# Mutating a minibinder against a GIY-YIG nuclease

The target is a GIY-YIG nuclease family protein from Pontibacter: MQKIYFDYKSIEAIFEQAEEALFDKSNVLPITYTNFDCTTFDKYNKDLLGKISGNSIVYCIWTSKDAVDYNPKYIGHAGKNISRQRIRNHLTKKDSATGAQLENIKNQLLNNNSIGLSYLIIEPAYMRKALEDWLIDKNSFKLDWNNIGKRRTAHNIV

The starting binder has 90 residues: QSDREFSVETVVDDARTLLGAILRFAPKVPELNSPEFQEIRRLLREVIEHPEKVTKRTDEMVDEAIAAFAKLEDEIIEISSASSSDDDLQ

Computed backbone of the complex, before any changes:
């Protein structure tokens, strides 16, 4: 068995640029919820979902008490073939296999808080997983929603 | 459960998108031809062809199918990026 050790300084520089962009509050897009009704989510978030559709992404979910000062909570990813459906499901549905973001979001909405999203389009698509893992590892102290569930790389999860 | 509803239009659109993705990658990814994905294809075709039969349970089943595909998509995208066919648009 051969051990491979990357000299990853140039990769980290790119990942740090991605980190800066993902966590830039000016890139946070508000997400519209009509109460807890998920059936109109696609209608009221059509522009956002249209920009995501067909793209491989890494994204961050944000919360805010005043719809201005946002704080990051969760980082995830979605593959390009069904990215619109995946993002909508992550933001509106309960799924024990992928983490329960709906419950966290409902708690925010019940307190009259706002939800925002920032995202990056990732090419080549397979790099989204390495970037997501790196971002979560580096920022775990502020990603409260990631450290409750199993968000880290699990090489044998079904 | 009581705090969720579904849109037939959205369920049918999701079914159409997912079935298209499954059929596109099935020649390259044997797992998409498994008994599980054969049942998923049957479900998605029924949803597309008979939208009047869509229920809340149907919506939940399509969401489970989306999750099952997403688990394989990491493998599909990595394989596709290395050797995409010339009809691989979008």
């Amino acid at each position: 068995m051969q051990k491979i050790y990357f000299d990853y300084k140039s990769i980290e520089a790119i990942f740090e640029q991605a980190e800066e962009a993902l966590f830039d509050k000016s890139n946070v897009l508000p997400i519209t919820y009509t109460n807890f009704d998920c059936t109109t989510f696609d209608k009221y978030n059509k522009d956002l979902l249209g920009k995501i559709s067909g793209n491989s992404i890494v994204y961050c979910i944000w919360t805010s008490k005043d719809a201005v000062d946002y704080n990051p909570k969760y980082i995830g990813h979605a593959g390009k073939n069904i990215s619109r459906q995946r993002i909508r499901n992550h933001l509106t549905k309960k799924d024990s296999a992928t983490g329960a973001q709906l419950e966290n979001i409902k708690n925010q909405l019940l307190n009259n808080n706002s939800i925002g999203l920032s995202y990056l389009i990732i090419e080549p698509a397979y790099m989204r997983k390495a970037l997501e893992d790196w971002l979560i590892d580096k920022n775990s102290f502020k990603l409260d929603w990631n450290n409750i569930g199993k968000r880290r790389t699990a090489h044998n999860i079904v | 459960q009581s705090d969720r509803e579904f849109s037939v239009e959205t369920v049918v659109d999701d079914a159409r998108t997912l079935l298209g993705a499954i059929l596109r990658f099935a020649p390259k990814v044997p797992e998409l031809n498994s008994p599980e994905f054969q049942e998923i294809r049957r479900l998605l075709r029924e949803v597309i062809e008979h939208p009047e039969k869509v229920t809340k349970r149907t919506d939940e089943m399509v969401d489970e199918a989306i999750a099952a595909f997403a688990k394989l998509e990491d493998e599909i995208i990595e394989i596709s990026s290395a050797s995409s066919s010339d009809d691989d648009l979008q």

The target site includes a helix carrying Gln85, Arg86, Arg88 and Asn89, nearby loop residues Lys80, Asn81, Ile82 and Lys93, and a helical patch from Ala125 to Lys129. The binder meets it with helices 1 and 3 and the loop that follows.

All structures and effects on binding here are computer predictions, not measurements. Each variant mutates the reference, the best binder so far, and is compared with it.

## 1. A67V/I77L/S81A

By the model, this variant is less likely to bind than the start, which remains the reference. Val67 in helix 3 reaches target Thr98, and loop residue Leu77 trades target Gly79 for Lys80. However, Ala81 only grazes target Tyr126, where serine rested, and binder Asp63 packs less against target Lys93. These losses may outweigh the gain.

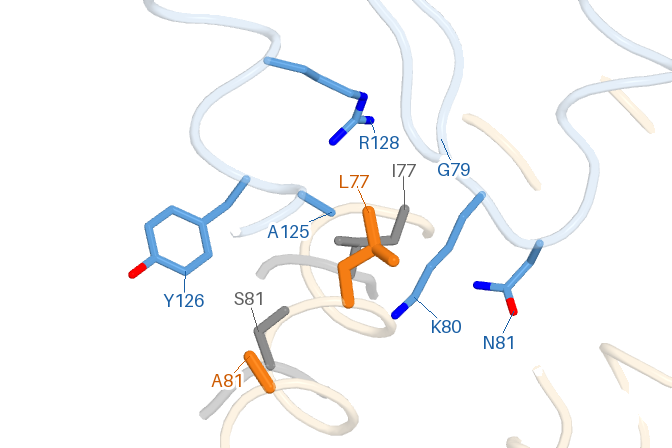
I77L/S81A near target Gly79, Lys80, Ala125 and Tyr126, with old side chains gray, new ones orange and target residues blue. Throughout, dashed lines are the polar contacts of just the one model drawn; the text follows the consensus of the predictions, so the two can differ.

## 2. T10I/I79L/S80D

The model finds binding more likely, and this becomes the reference. In helix 1, the larger, nonpolar Ile10 settles against target Cys38 and Asp42. Two previously idle loop positions engage: Leu79 makes a backbone hydrogen bond to target Asn81, while Asp80 lies against target Ala125 and Tyr126 and forms salt bridges with Arg128 and Lys129. An acid plausibly suits that basic patch, though no mutation is tested alone.

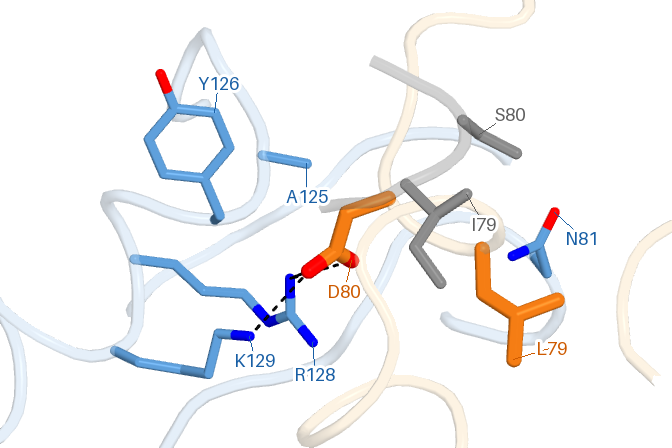
S80D/I79L beside target Asn81, Tyr126, Arg128 and Lys129.

## 3. I10K/D14W

Predicted binding becomes far less likely, and the model cannot place the binder reliably. In the reference, Ile10 touches target Cys38 and Asp42, and Asp14 pairs with target Arg88. Tryptophan cannot keep that salt bridge and may crowd helix 1, although Lys10 could also contribute.

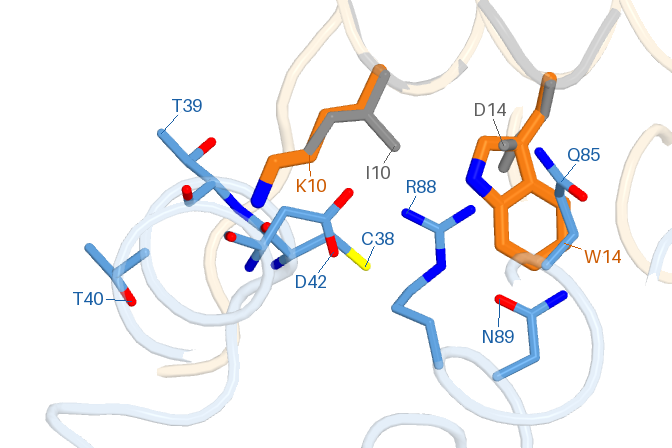
D14W/I10K near target Cys38, Asp42, Gln85 and Arg88.

## 4. F6L/R41A

This pair is more likely to bind, by the model, and is carried forward. Phe6 in helix 1 skims target Asp37 and Thr39, and Leu6 only skims Thr39. Position 41 in helix 2 has no lasting contact with either side chain, so contacts leave the gain unexplained.

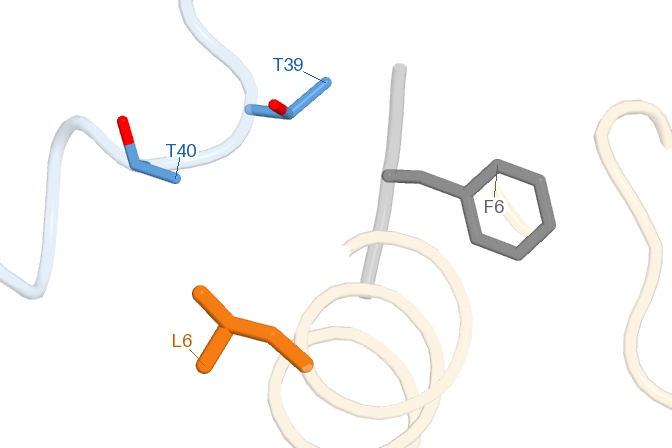
F6L beside target Thr39 and Thr40.

## 5. D14S/L18Q

The modelled chance of binding falls sharply, and the binder's placement is uncertain. Reference Asp14 hydrogen-bonds to target Gln85 and pairs with Arg88, while Leu18 brushes target Ile82. Small serine, like bulky tryptophan, removes the charge at 14, suggesting that the acid matters. Polar Gln18 might also disturb the binder's own packing.

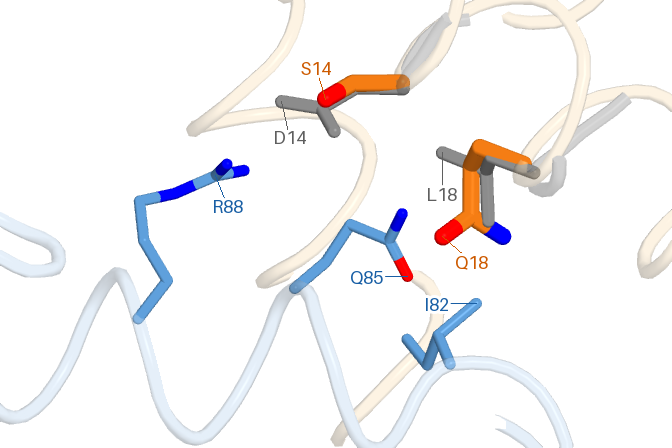
D14S/L18Q near target Ile82, Gln85 and Arg88.

## 6. A67L/E73L/D74N

These helix 3 mutations make binding much less likely in the model, with no dependable complex emerging. Reference Glu73 hydrogen-bonds to target Asn81 and the backbone of Lys80 and Asn81, which a leucine side chain cannot do. Asn74 lacks the charge that pairs Asp74 with target Arg86 and Arg128. Ala67 is peripheral, so the lost acids are the likelier cause.

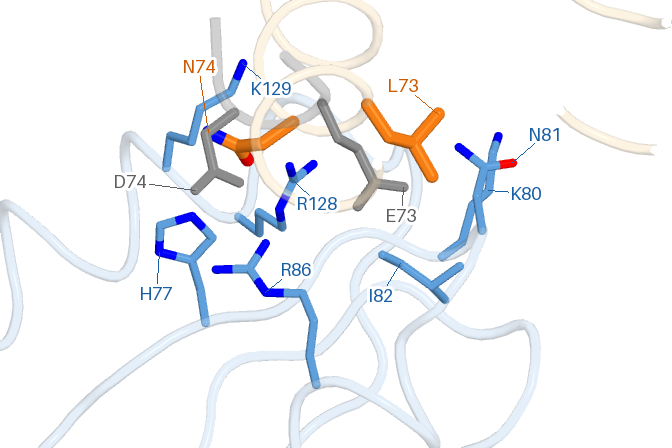
E73L/D74N among target Lys80, Asn81, Arg86 and Arg128.

## 7. D3E

The model rates this variant about as likely to bind, so the reference stays. Early in helix 1, Asp3 brushes target Thr39, while the longer Glu3 reaches Thr40 without evident benefit.

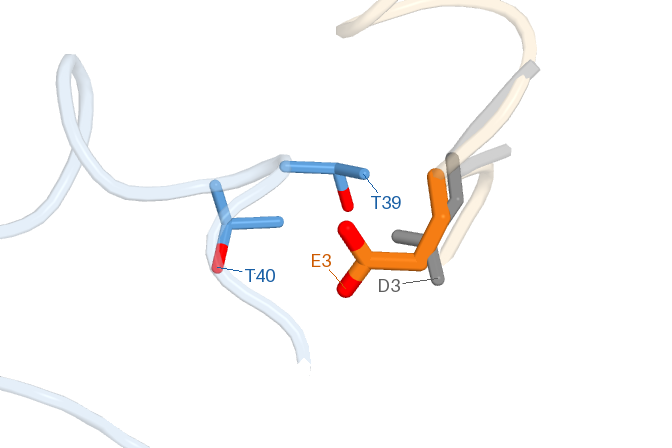
D3E beside target Thr39 and Thr40.

## 8. K56A

Binding is predicted to be more likely, making this the new reference. Neither residue at this helix 3 position holds a target contact. Removing a positive charge may help against a basic site, or alanine may favor the helix, but both explanations are inferences.

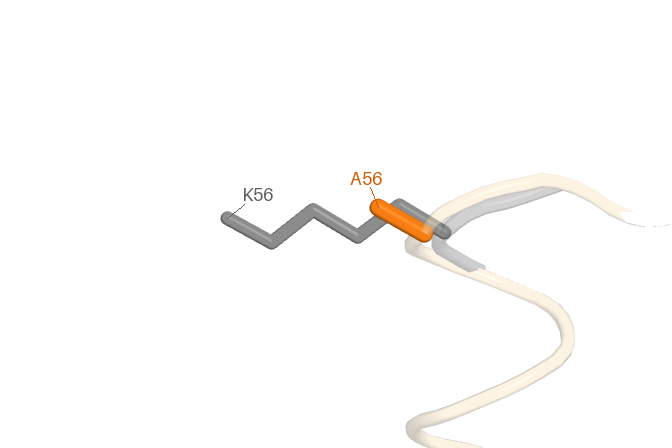
K56A, with no target residue close enough to draw.

## 9. D3E

On the reference that now carries Ala56, this mutation is less likely to bind, by the model, and is dropped. Asp3 grazes target Thr40 and Glu3 grazes Thr39. Such faint contacts do not explain why a previously neutral change now costs something.

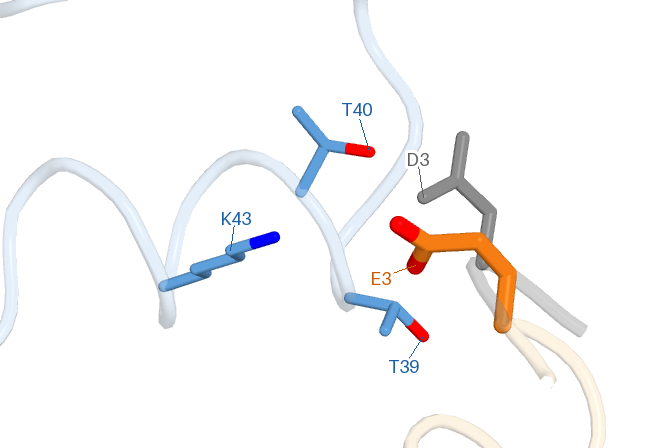
D3E near target Thr39, Thr40 and Lys43.

## 10. D59I

This single mutation leaves the binder far less likely to bind in the model. Asp59 in helix 3 forms a salt bridge with target Lys93, whereas Ile59 finds no steady partner. Farther away, binder Phe25 and Glu73 lose contacts with target Asn81, despite some gains elsewhere. The charge pair probably helps seat the whole binder.

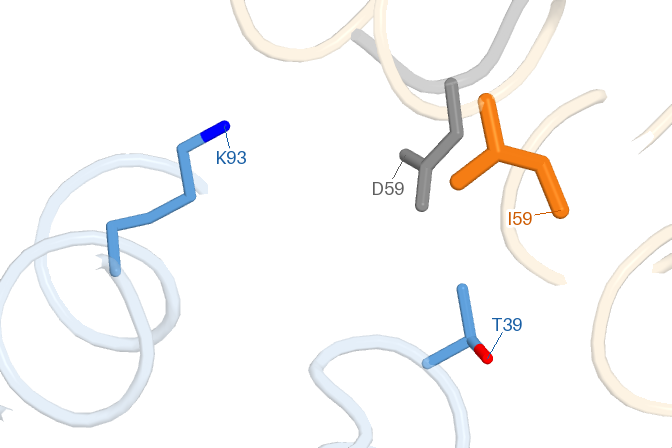
D59I with target Thr39 and Lys93.

## 11. D3E/L23K/L72A

The predicted likelihood of binding drops steeply. Glu3 rests against target Thr39, but positions 23 and 72 make no lasting target contact before or after. Replacing these leucines may weaken the packing of helices 1 and 3 within the binder, although Glu3 could share the cost.

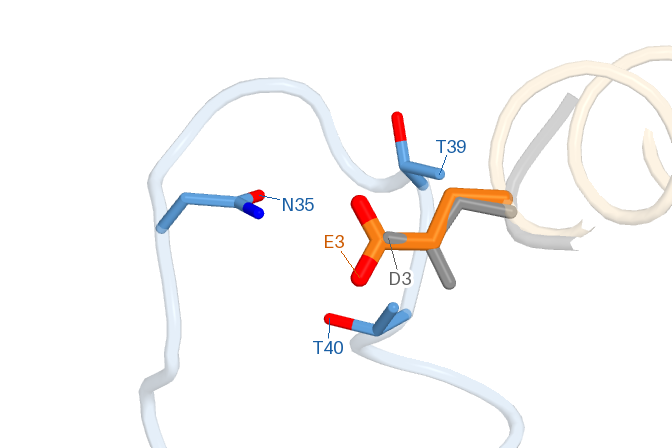
D3E near target Asn35, Thr39 and Thr40.

## 12. I77P

By the model, binding is about equally likely, and Ile77 is retained. Proline gives up this loop position's contact with target Tyr126, and binder Phe25 leaves target Asn81. New hydrogen bonds, from binder Asp74 to target His77 and binder Asp80 to target Lys80, may compensate.

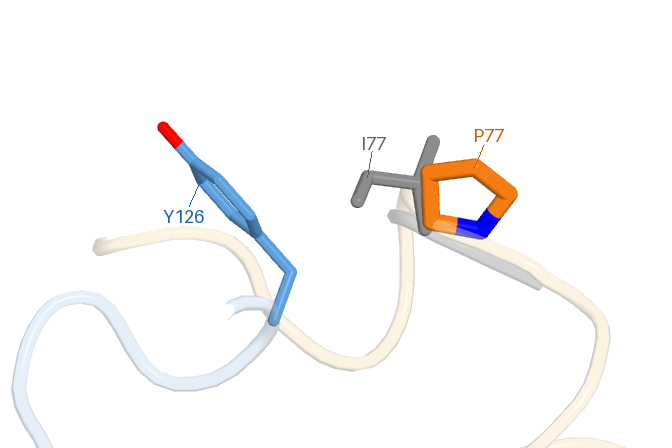
I77P beside target Tyr126.

## 13. F69N/D74Q

The model makes this pair much less likely to bind and gives no trustworthy arrangement. In the reference, the Phe69 ring covers target Asn81 and Ile82, a surface that small, polar asparagine would struggle to match. Gln74, like Asn74, lacks the charge for target Arg86 and Arg128. Either loss could be responsible.

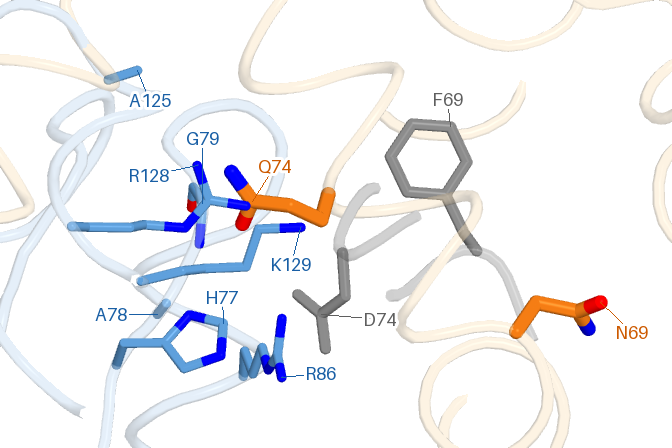
D74Q/F69N near target His77, Arg86, Arg128 and Lys129.

## 14. L18F/I66M/D80W

Binding is far less likely, according to the model. The binder shifts, with Phe18 meeting target Ile82 and Gln85, and Met66 extending beyond Gln85 to Arg86 and Asn89. Yet Trp80 abandons the contacts Asp80 makes with target Ala125, Tyr126 and Arg128, and binder Asp74 loses its salt bridge to target Arg86. The added packing apparently cannot replace the lost charge pairs.

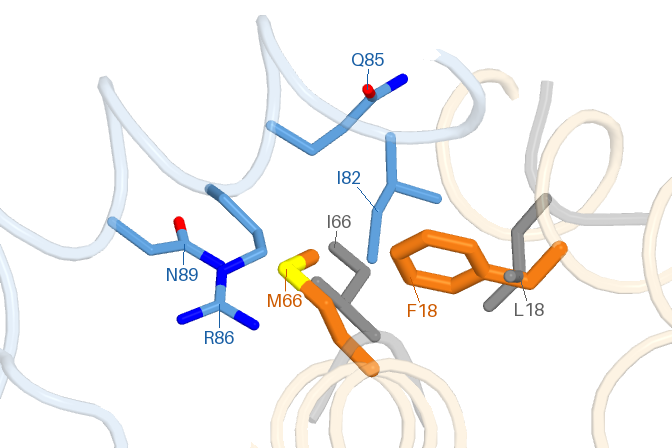
I66M/L18F against target Ile82, Gln85, Arg86 and Asn89.

## 15. S2T

The modelled chance of binding is essentially unchanged, as is the reference. Neither small hydroxyl side chain at this N-terminal loop position engages the target steadily.

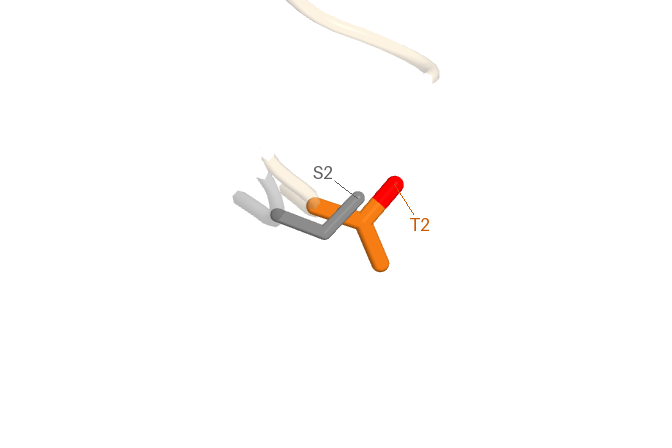
S2T, with no target residue close enough to draw.

## 16. I66D/E75L/D80G

This combination is predicted to be far less likely to bind, and its placement is unresolved. Asp66 puts a charge where Ile66 lies against target Gln85, and Gly80 removes the side chain that pairs with target Arg128. Both are plausible causes, while Glu75 has no steady target contact to lose.

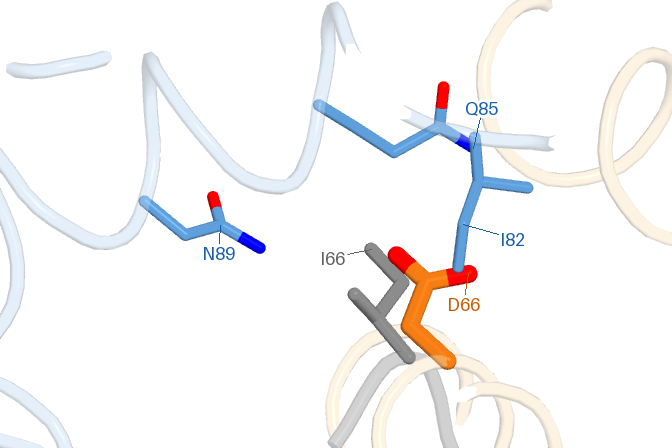
I66D near target Ile82, Gln85 and Asn89.

## What the target wants

The best design is variant 8, carrying F6L/T10I/R41A/K56A/I79L/S80D. By the model, it is far more likely to bind than the start, and its interface is confidently predicted.

Its sequence is: QSDRELSVEIVVDDARTLLGAILRFAPKVPELNSPEFQEIARLLREVIEHPEKVTARTDEMVDEAIAAFAKLEDEIIELDSASSSDDDLQ

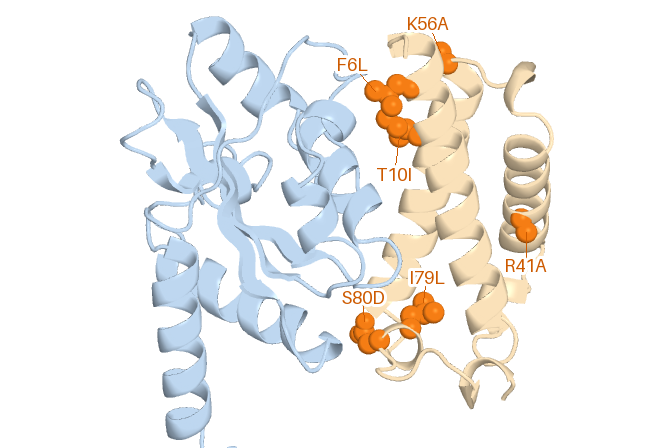
The final complex, with the target pale blue, the binder pale orange and side chains that differ from the start as orange spheres.

The predictions favor acids facing the target's basic residues: binder Asp14 at target Arg88, Asp59 and Asp63 at Lys93, Asp74 at Arg86 and Arg128, and Asp80 at Arg128. Binder Glu73 adds hydrogen bonds to the target's Lys80–Asn81 loop. Only Asp59 is tested alone, so support for the others is less direct.

Around these, the predicted interface uses nonpolar side chains: binder Ile10 against target Asp42, Ile66 against Gln85, and Phe69 against Asn81 and Ile82. Alanine is favored over lysine at binder position 56, while positions 2 and 77 tolerate threonine and proline respectively. The predictions argue against neutralizing the interface acids, trading them for bulk, or replacing Leu23 and Leu72, which may support the binder's fold.